Client: An aromatic ring stands out at the site I'm interested in, a phenylalanine on a helix of a bacterial carrier domain-containing protein. I have an 82-residue minibinder against it.

The target: MINAEKIIEIISSTGVVKDMSKFDPKKSFSDNGIDSLDSFTVFLAVEEQLGVKFSDEESVKIKSAAEMVDLLNSR

The starting binder: SEEKKEDIKLLRSDFRTLQQFVEEEGTEEEVDSDLEDELEDLIDELEENPEDVTDEELEEGKKLFREFHKNVVKVIKARRAQ

Here is the predicted structure of the unmutated complex.
Amino acid sequence: MINAEKIIEIISSTGVVKDMSKFDPKKSFSDNGIDSLDSFTVFLAVEEQLGVKFSDEESVKIKSAAEMVDLLNSR
Amino acid sequence: SEEKKEDIKLLRSDFRTLQQFVEEEGTEEEVDSDLEDELEDLIDELEENPEDVTDEELEEGKKLFREFHKNVVKVIKARRAQ
Repeated sequence: MINAEKIIEIISSTGVVKDMSKFDPKKSFSDNGIDSLDSFTVFLAVEEQLGVKFSDEESVKIKSAAEMVDLLNSR
Repeated sequence: SEEKKEDIKLLRSDFRTLQQFVEEEGTEEEVDSDLEDELEDLIDELEENPEDVTDEELEEGKKLFREFHKNVVKVIKARRAQ
């Protein structure tokens, strides 16, 4: 079971978000100011740190940290 | 194994994604071309005979990918700061 706190911790470790106190896991990566390059970095960090893989289809479908948590817990 | 074949496919896809970012930002001349070429050659080798790929070869590909990813991010962020 993956919880949102773990995903938020991983995102913080990447440095893609300047101010994590303003980060909202229910908002899209884009709405949090995370562009496509930075979101790619986030996906890679999650894959490496949790030992999981995201398919191309999953990567396109996941738009937020909350959606990422839901997908990881549903499969 | 099926897992190694999937890992090779994902490695190629992730490499192509980084190359696309480099192209979109116009930073082809700024990235580490020796590292990019080494990674591409290794991925080509992994794809030729996926059944014969060892865990060590796959991990080397992932290691080179992580190095290239760091280089690409550094180059693109530096370009954007200009």

Consultant: That ring is the target's F40, flanked by L37 and L44, with acidic D35, D38, E47 and E48 and basic K53 around them. The binder faces this surface with helices 1 and 3. Every structure and binding outcome here is computed, not measured. Each mutant is compared with the template, the best design so far.

Client: Hypothetically, would L10S make this binder worse at binding the target or better?

Consultant: Better, by prediction. L10, on the binder's helix 1, rests against the target's K53, while serine only grazes it. The binder's D7 loses its salt bridge to K53, but the binder's K62 also stops sitting near that like charge. Relief of this repulsion may help, though the contacts don't settle it. L10S joins the template.

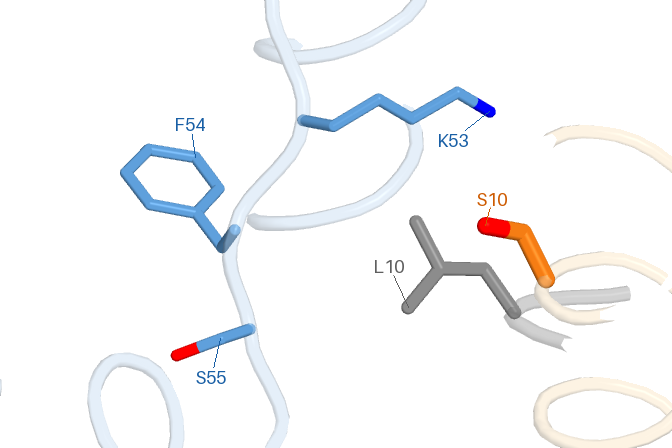
L10S beside the target's K53, F54 and S55, with the old side chain gray, the new one orange and target residues blue. Dashes in these pictures mark polar contacts in a single prediction; a bond that most other predictions lack is treated as absent in the text.

Client: Is D41S tolerated without loss of affinity?

Consultant: Yes, with predicted affinity about unchanged. The binder's position 41 lies on helix 2, and neither aspartate nor serine keeps in touch with the target from there. The template keeps D41.

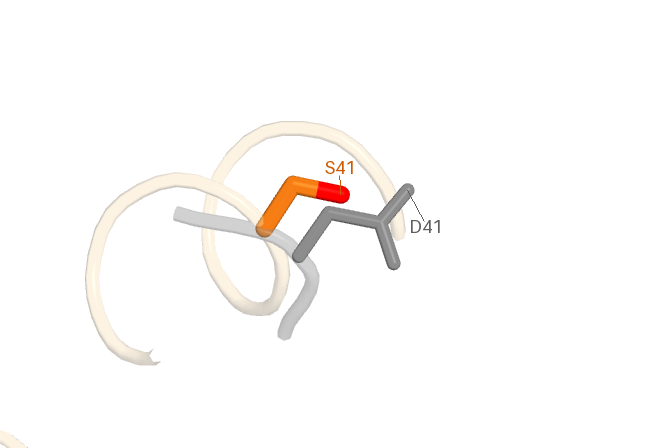
D41S, with no target residue close enough to draw.

Client: Does binding get worse or better with D14H?

Consultant: Better, the predictions say. On the binder's helix 1, D14 lies against the target's F40 but holds a negative charge close to its E47. Histidine keeps the F40 contact, reaches L44 and hydrogen bonds to E47. It plausibly suits this border between nonpolar and acidic surface because its ring can both pack and donate a hydrogen bond. The binder's D7 also regains its salt bridge with K53, and S10 settles against that lysine. The template now carries L10S and D14H.

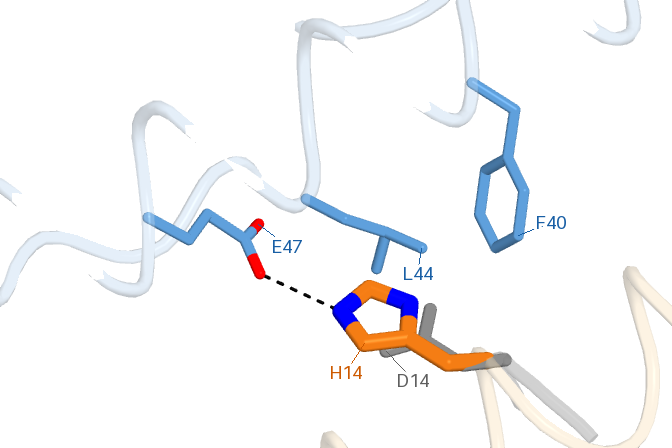
D14H with the target's F40, L44 and E47.

Client: Would K74I weaken binding or strengthen it?

Consultant: Neither, as modelled. Position 74 is on the binder's helix 3, but neither lysine nor isoleucine makes a lasting target contact, so the added hydrophobic surface apparently finds no partner. K74 stays.

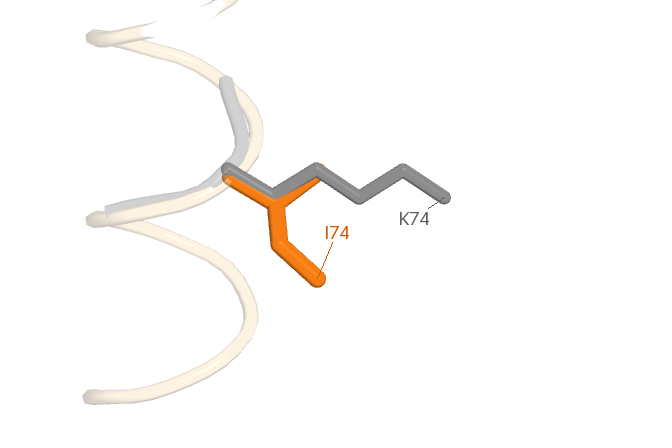
K74I, with no target residue near enough to show.

Client: Can the binder take T17W without losing affinity?

Consultant: No, affinity is predicted to fall. T17, on helix 1, sits against the target's F40, and tryptophan spreads over S36 and L37 as well. The binder's H69 gains contact with F40 and its V72 with L37, but its F21 loses S36 and F40, and its K77 loses a salt bridge to the target's D38. The big ring seems to displace a well-placed neighbour. The template keeps T17.

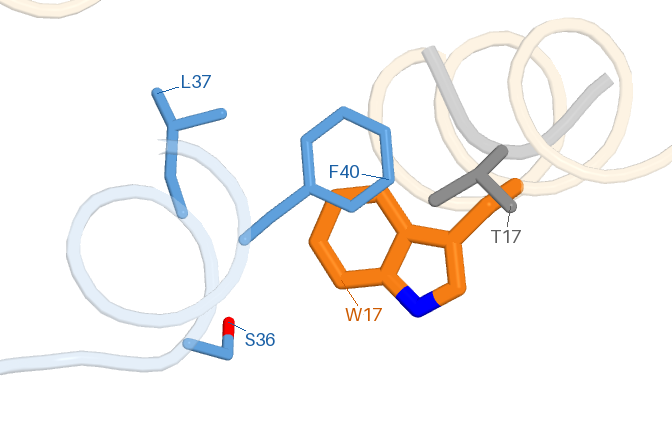
T17W with the target's S36, L37 and F40.

Client: Is binding worse or better with K5R?

Consultant: Most likely neither, going by the prediction. This swap near the start of the binder's helix 1 preserves the positive charge, and neither side chain engages the target steadily. It isn't carried forward.

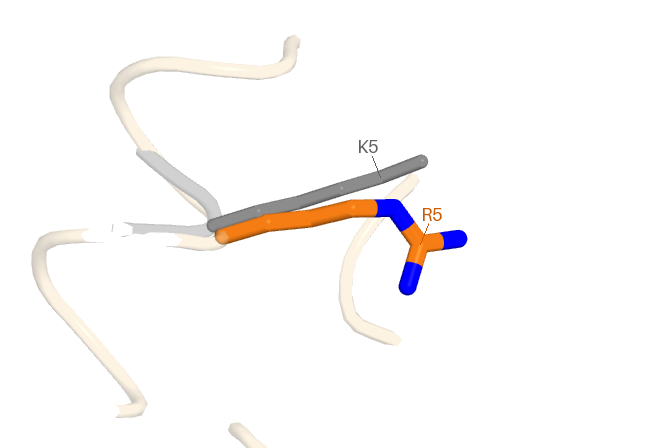
K5R, with no target residue within drawing range.

Client: Would L18F make this a worse binder or a better one?

Consultant: Far worse, by prediction. The binder's L18, on helix 1, packs against the target's F40. Phenylalanine touches L37 and L44 too, but the binder's F65 loses its hold on F40. I infer that the larger, rigid ring crowds a space that helices 1 and 3 share, so touching more residues need not mean fitting better. L18 stays.

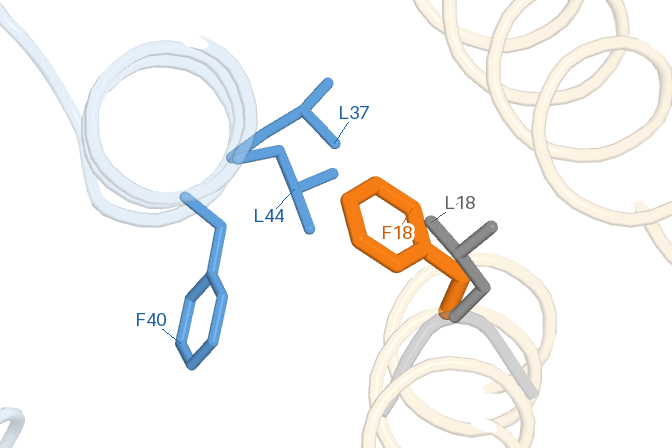
L18F with the target's L37, F40 and L44.

Client: Is affinity preserved with E67M?

Consultant: Yes, computed affinity is about the same. Neither glutamate nor methionine at this spot on the binder's helix 3 has a steady partner on the target, which probably explains why removing the charge matters so little. The template keeps E67.

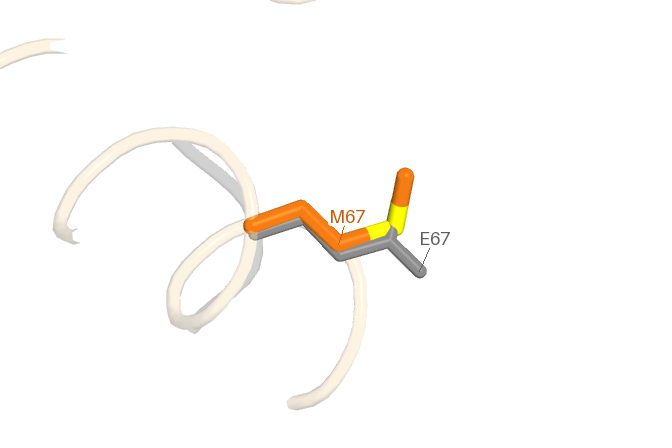
E67M, with no target residue close enough to appear.

Client: Does E6K move binding up or down?

Consultant: Neither, in the predictions. The binder's E6, on helix 1, leans on the target's K53, and lysine there hardly reaches it. A charge reversal beside a lysine might look costly, but E6 makes no salt bridge, and its contact seems dispensable. The mutation isn't adopted.

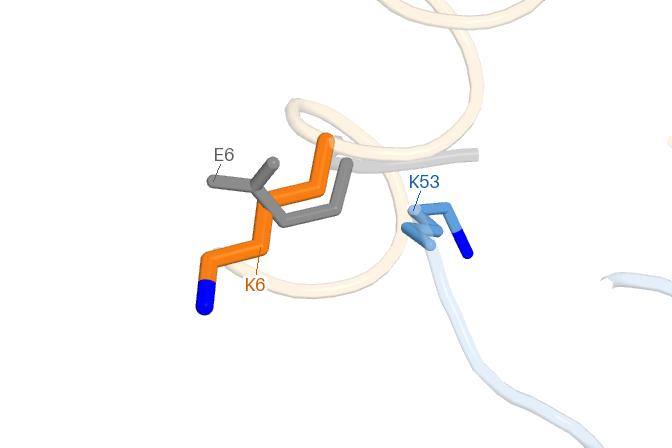
E6K with the target's K53.

Client: Would H14E hurt binding or help it?

Consultant: It is predicted to hurt a great deal. Glutamate still lies against the target's F40 and L44, but the hydrogen bond to E47 gives way to two negative charges side by side. The binder's S10 also loses contact with K53, and its R66 loses a salt bridge to the target's E48. Both acids at position 14 fare worse than histidine, which suggests that packing cannot make up for a like charge beside E47. H14 stays.

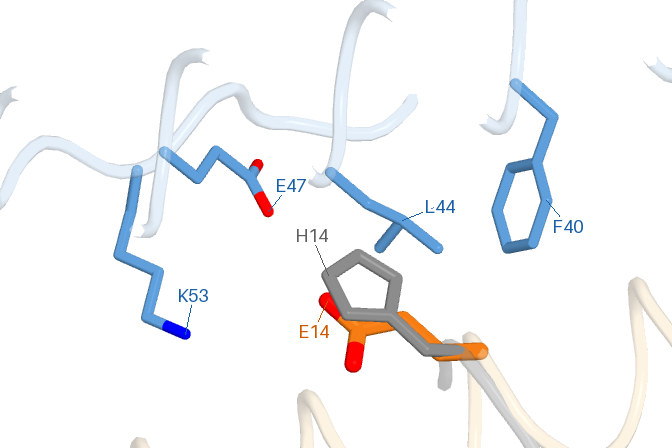
H14E with the target's F40, L44, E47 and K53.

Client: Is D7Y tolerated with affinity intact?

Consultant: No, modelled affinity drops. D7, on the binder's helix 1, forms a salt bridge with the target's K53, whereas tyrosine is uncharged and only brushes the lysine. Losing that charge pair is the likely cost, so the template keeps D7.

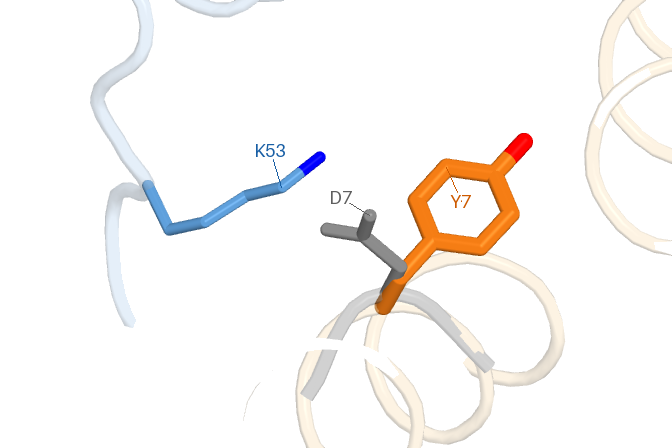
D7Y with the target's K53.

Client: Does binding get worse or better with L18N?

Consultant: Much worse, the predictions say. Asparagine scarcely meets the target's F40, which leucine packs against. The binder's H14 loses L44 and its S10 loses K53, and new contacts from its H69 to F40 and its R66 to E48 don't make up the difference. A polar amide is probably a poor neighbour for this nonpolar patch. The template keeps L18.

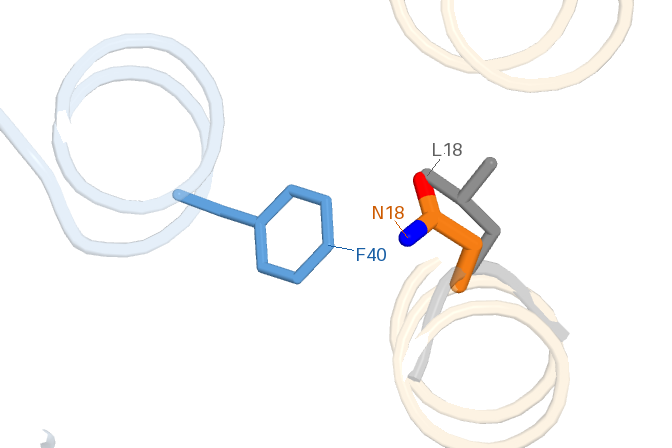
L18N with the target's F40.

Client: Hypothetically, is the binder worse or better off with D37A?

Consultant: Neither, for predicted binding. The binder's position 37 is on helix 2, with no steady target contact as aspartate or alanine, so the interface seems indifferent to the lost charge. D37 stays.

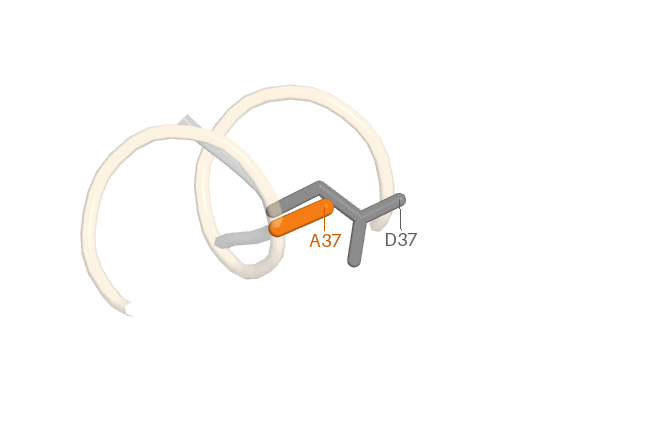
D37A, with no target residue near enough to draw.

Client: Does affinity hold up with F65A?

Consultant: No, a large loss is predicted. F65, on the binder's helix 3, covers the target's F40 and L44, and alanine holds neither. The binder's H69 gains F40 but loses L44, its H14 loses the hydrogen bond to E47, and its S10 loses K53, although its K77 picks up a salt bridge to the target's D35. Removing so much bulk probably leaves a gap that unsettles the surrounding side chains. F65 stays.

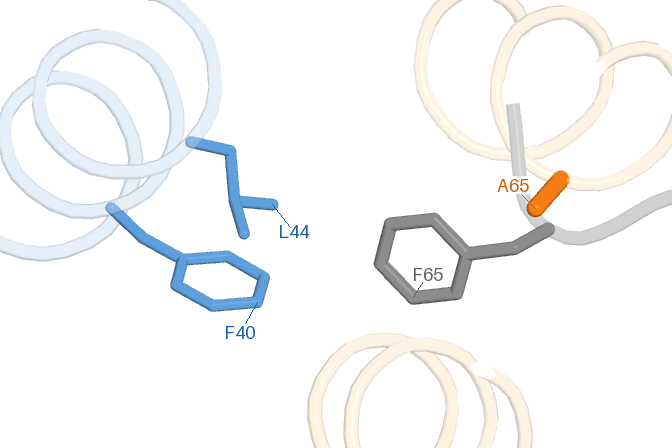
F65A with the target's F40 and L44.

Client: And is binding worse or better with F65Y?

Consultant: Far worse, as modelled. Tyrosine keeps the contact with the target's L44 but loses F40. It differs from phenylalanine only by a hydroxyl, so that polar tip may be hard to accommodate in snug, nonpolar surroundings. The template keeps F65.

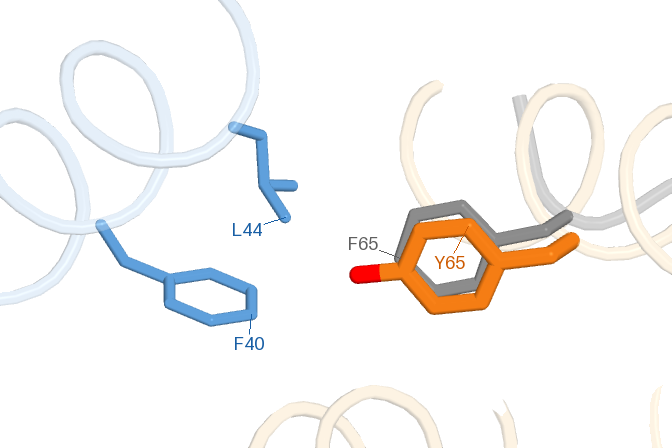
F65Y with the target's F40 and L44.

Client: Would E59R weaken binding or improve it?

Consultant: Neither, by prediction. Glutamate and arginine alike make no lasting target contact from this position on the binder's helix 3. The site is largely acidic, but a positive charge presumably needs a partner within reach to help. E59 stays.

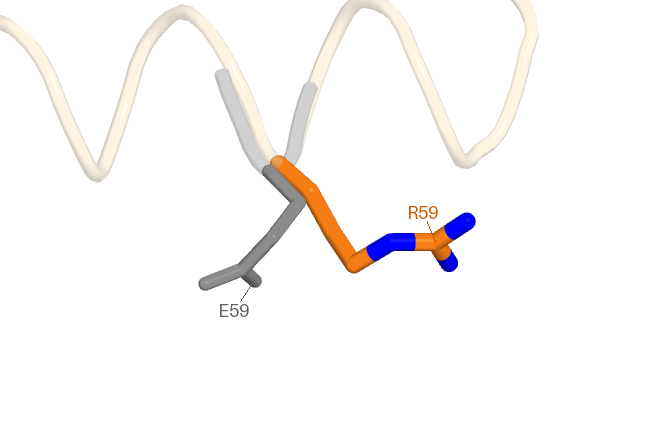
E59R, with no target residue close enough to show.

Client: Is L18T tolerated without loss of affinity?

Consultant: Yes, predicted affinity is about unchanged. Threonine makes only glancing contact with the target's F40, and the binder's H14 loses that ring while its H69 gains it. Asparagine also retreats from F40 yet fares far worse, so direct contact doesn't explain the difference. Threonine's methyl group may preserve enough nonpolar character without phenylalanine's bulk. With no gain, L18 stays.

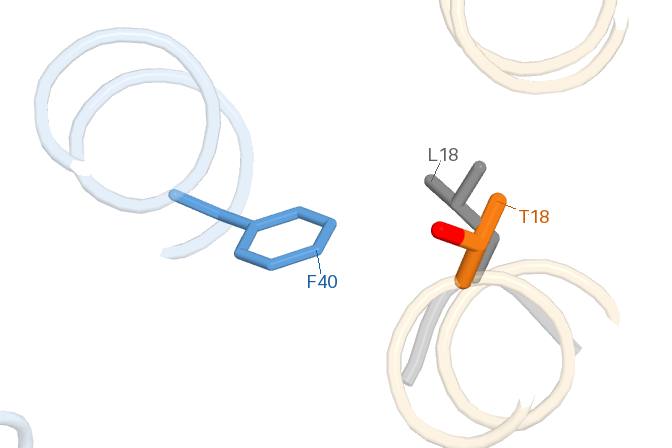
L18T with the target's F40.

Client: Does binding get worse or better with F65L?

Consultant: Most likely neither, according to the prediction. Leucine gives up the steady contacts with the target's F40 and L44, while the binder's D7 gains packing against K53. Alanine loses the same two at great cost, so the contacts alone don't account for this. Perhaps leucine is large and nonpolar enough to support the side chains around it. The mutation isn't carried forward.

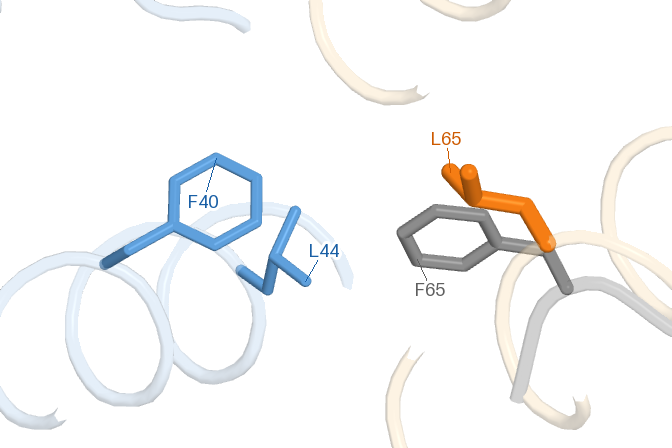
F65L with the target's F40 and L44.

Client: Which design comes out best overall?

Consultant: The template with L10S and D14H. It is predicted to bind better than the starting design, with a confidently modelled interface.

Its sequence: SEEKKEDIKSLRSHFRTLQQFVEEEGTEEEVDSDLEDELEDLIDELEENPEDVTDEELEEGKKLFREFHKNVVKVIKARRAQ

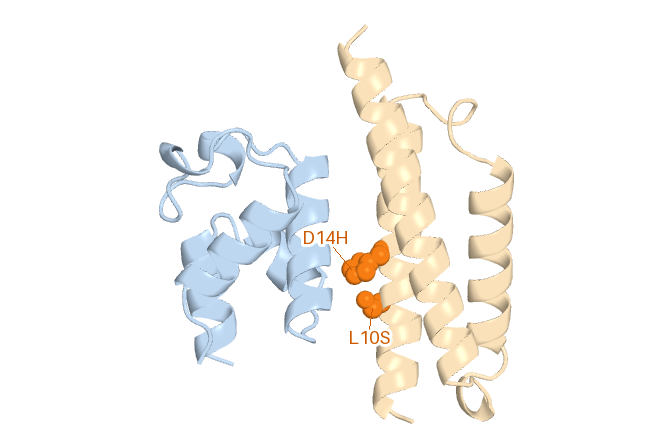
The whole final complex, with the target pale blue, the binder pale orange and the side chains that differ from the start as orange spheres.

Client: So what does this target want from a binder?

Consultant: The predictions favor a closely fitted, mostly nonpolar cover for the target's F40, L37 and L44. The binder's H14, T17, L18, F21 and F65 surround F40, while its V73 and I76 meet L37, and its H69 lies against L44 and hydrogen bonds to the target's T41. Binder position 14 does best with histidine, which packs while bonding to E47. Position 17 prefers threonine to tryptophan, position 18 takes leucine or threonine, and position 65 takes phenylalanine or leucine.

At the rim, they favor serine over leucine at binder position 10 and aspartate at 7, both facing the target's K53. The binder's R66, K77 and R80 pair with the target's E48, D38 and D35, though no mutant tests them directly.

The modelled results argue against an acid at 14, large aromatics at 17 or 18, asparagine at 18, alanine or tyrosine at 65, and giving up the aspartate at 7 for tyrosine. Mutations at positions that start out of contact with the target leave predicted binding much as it is.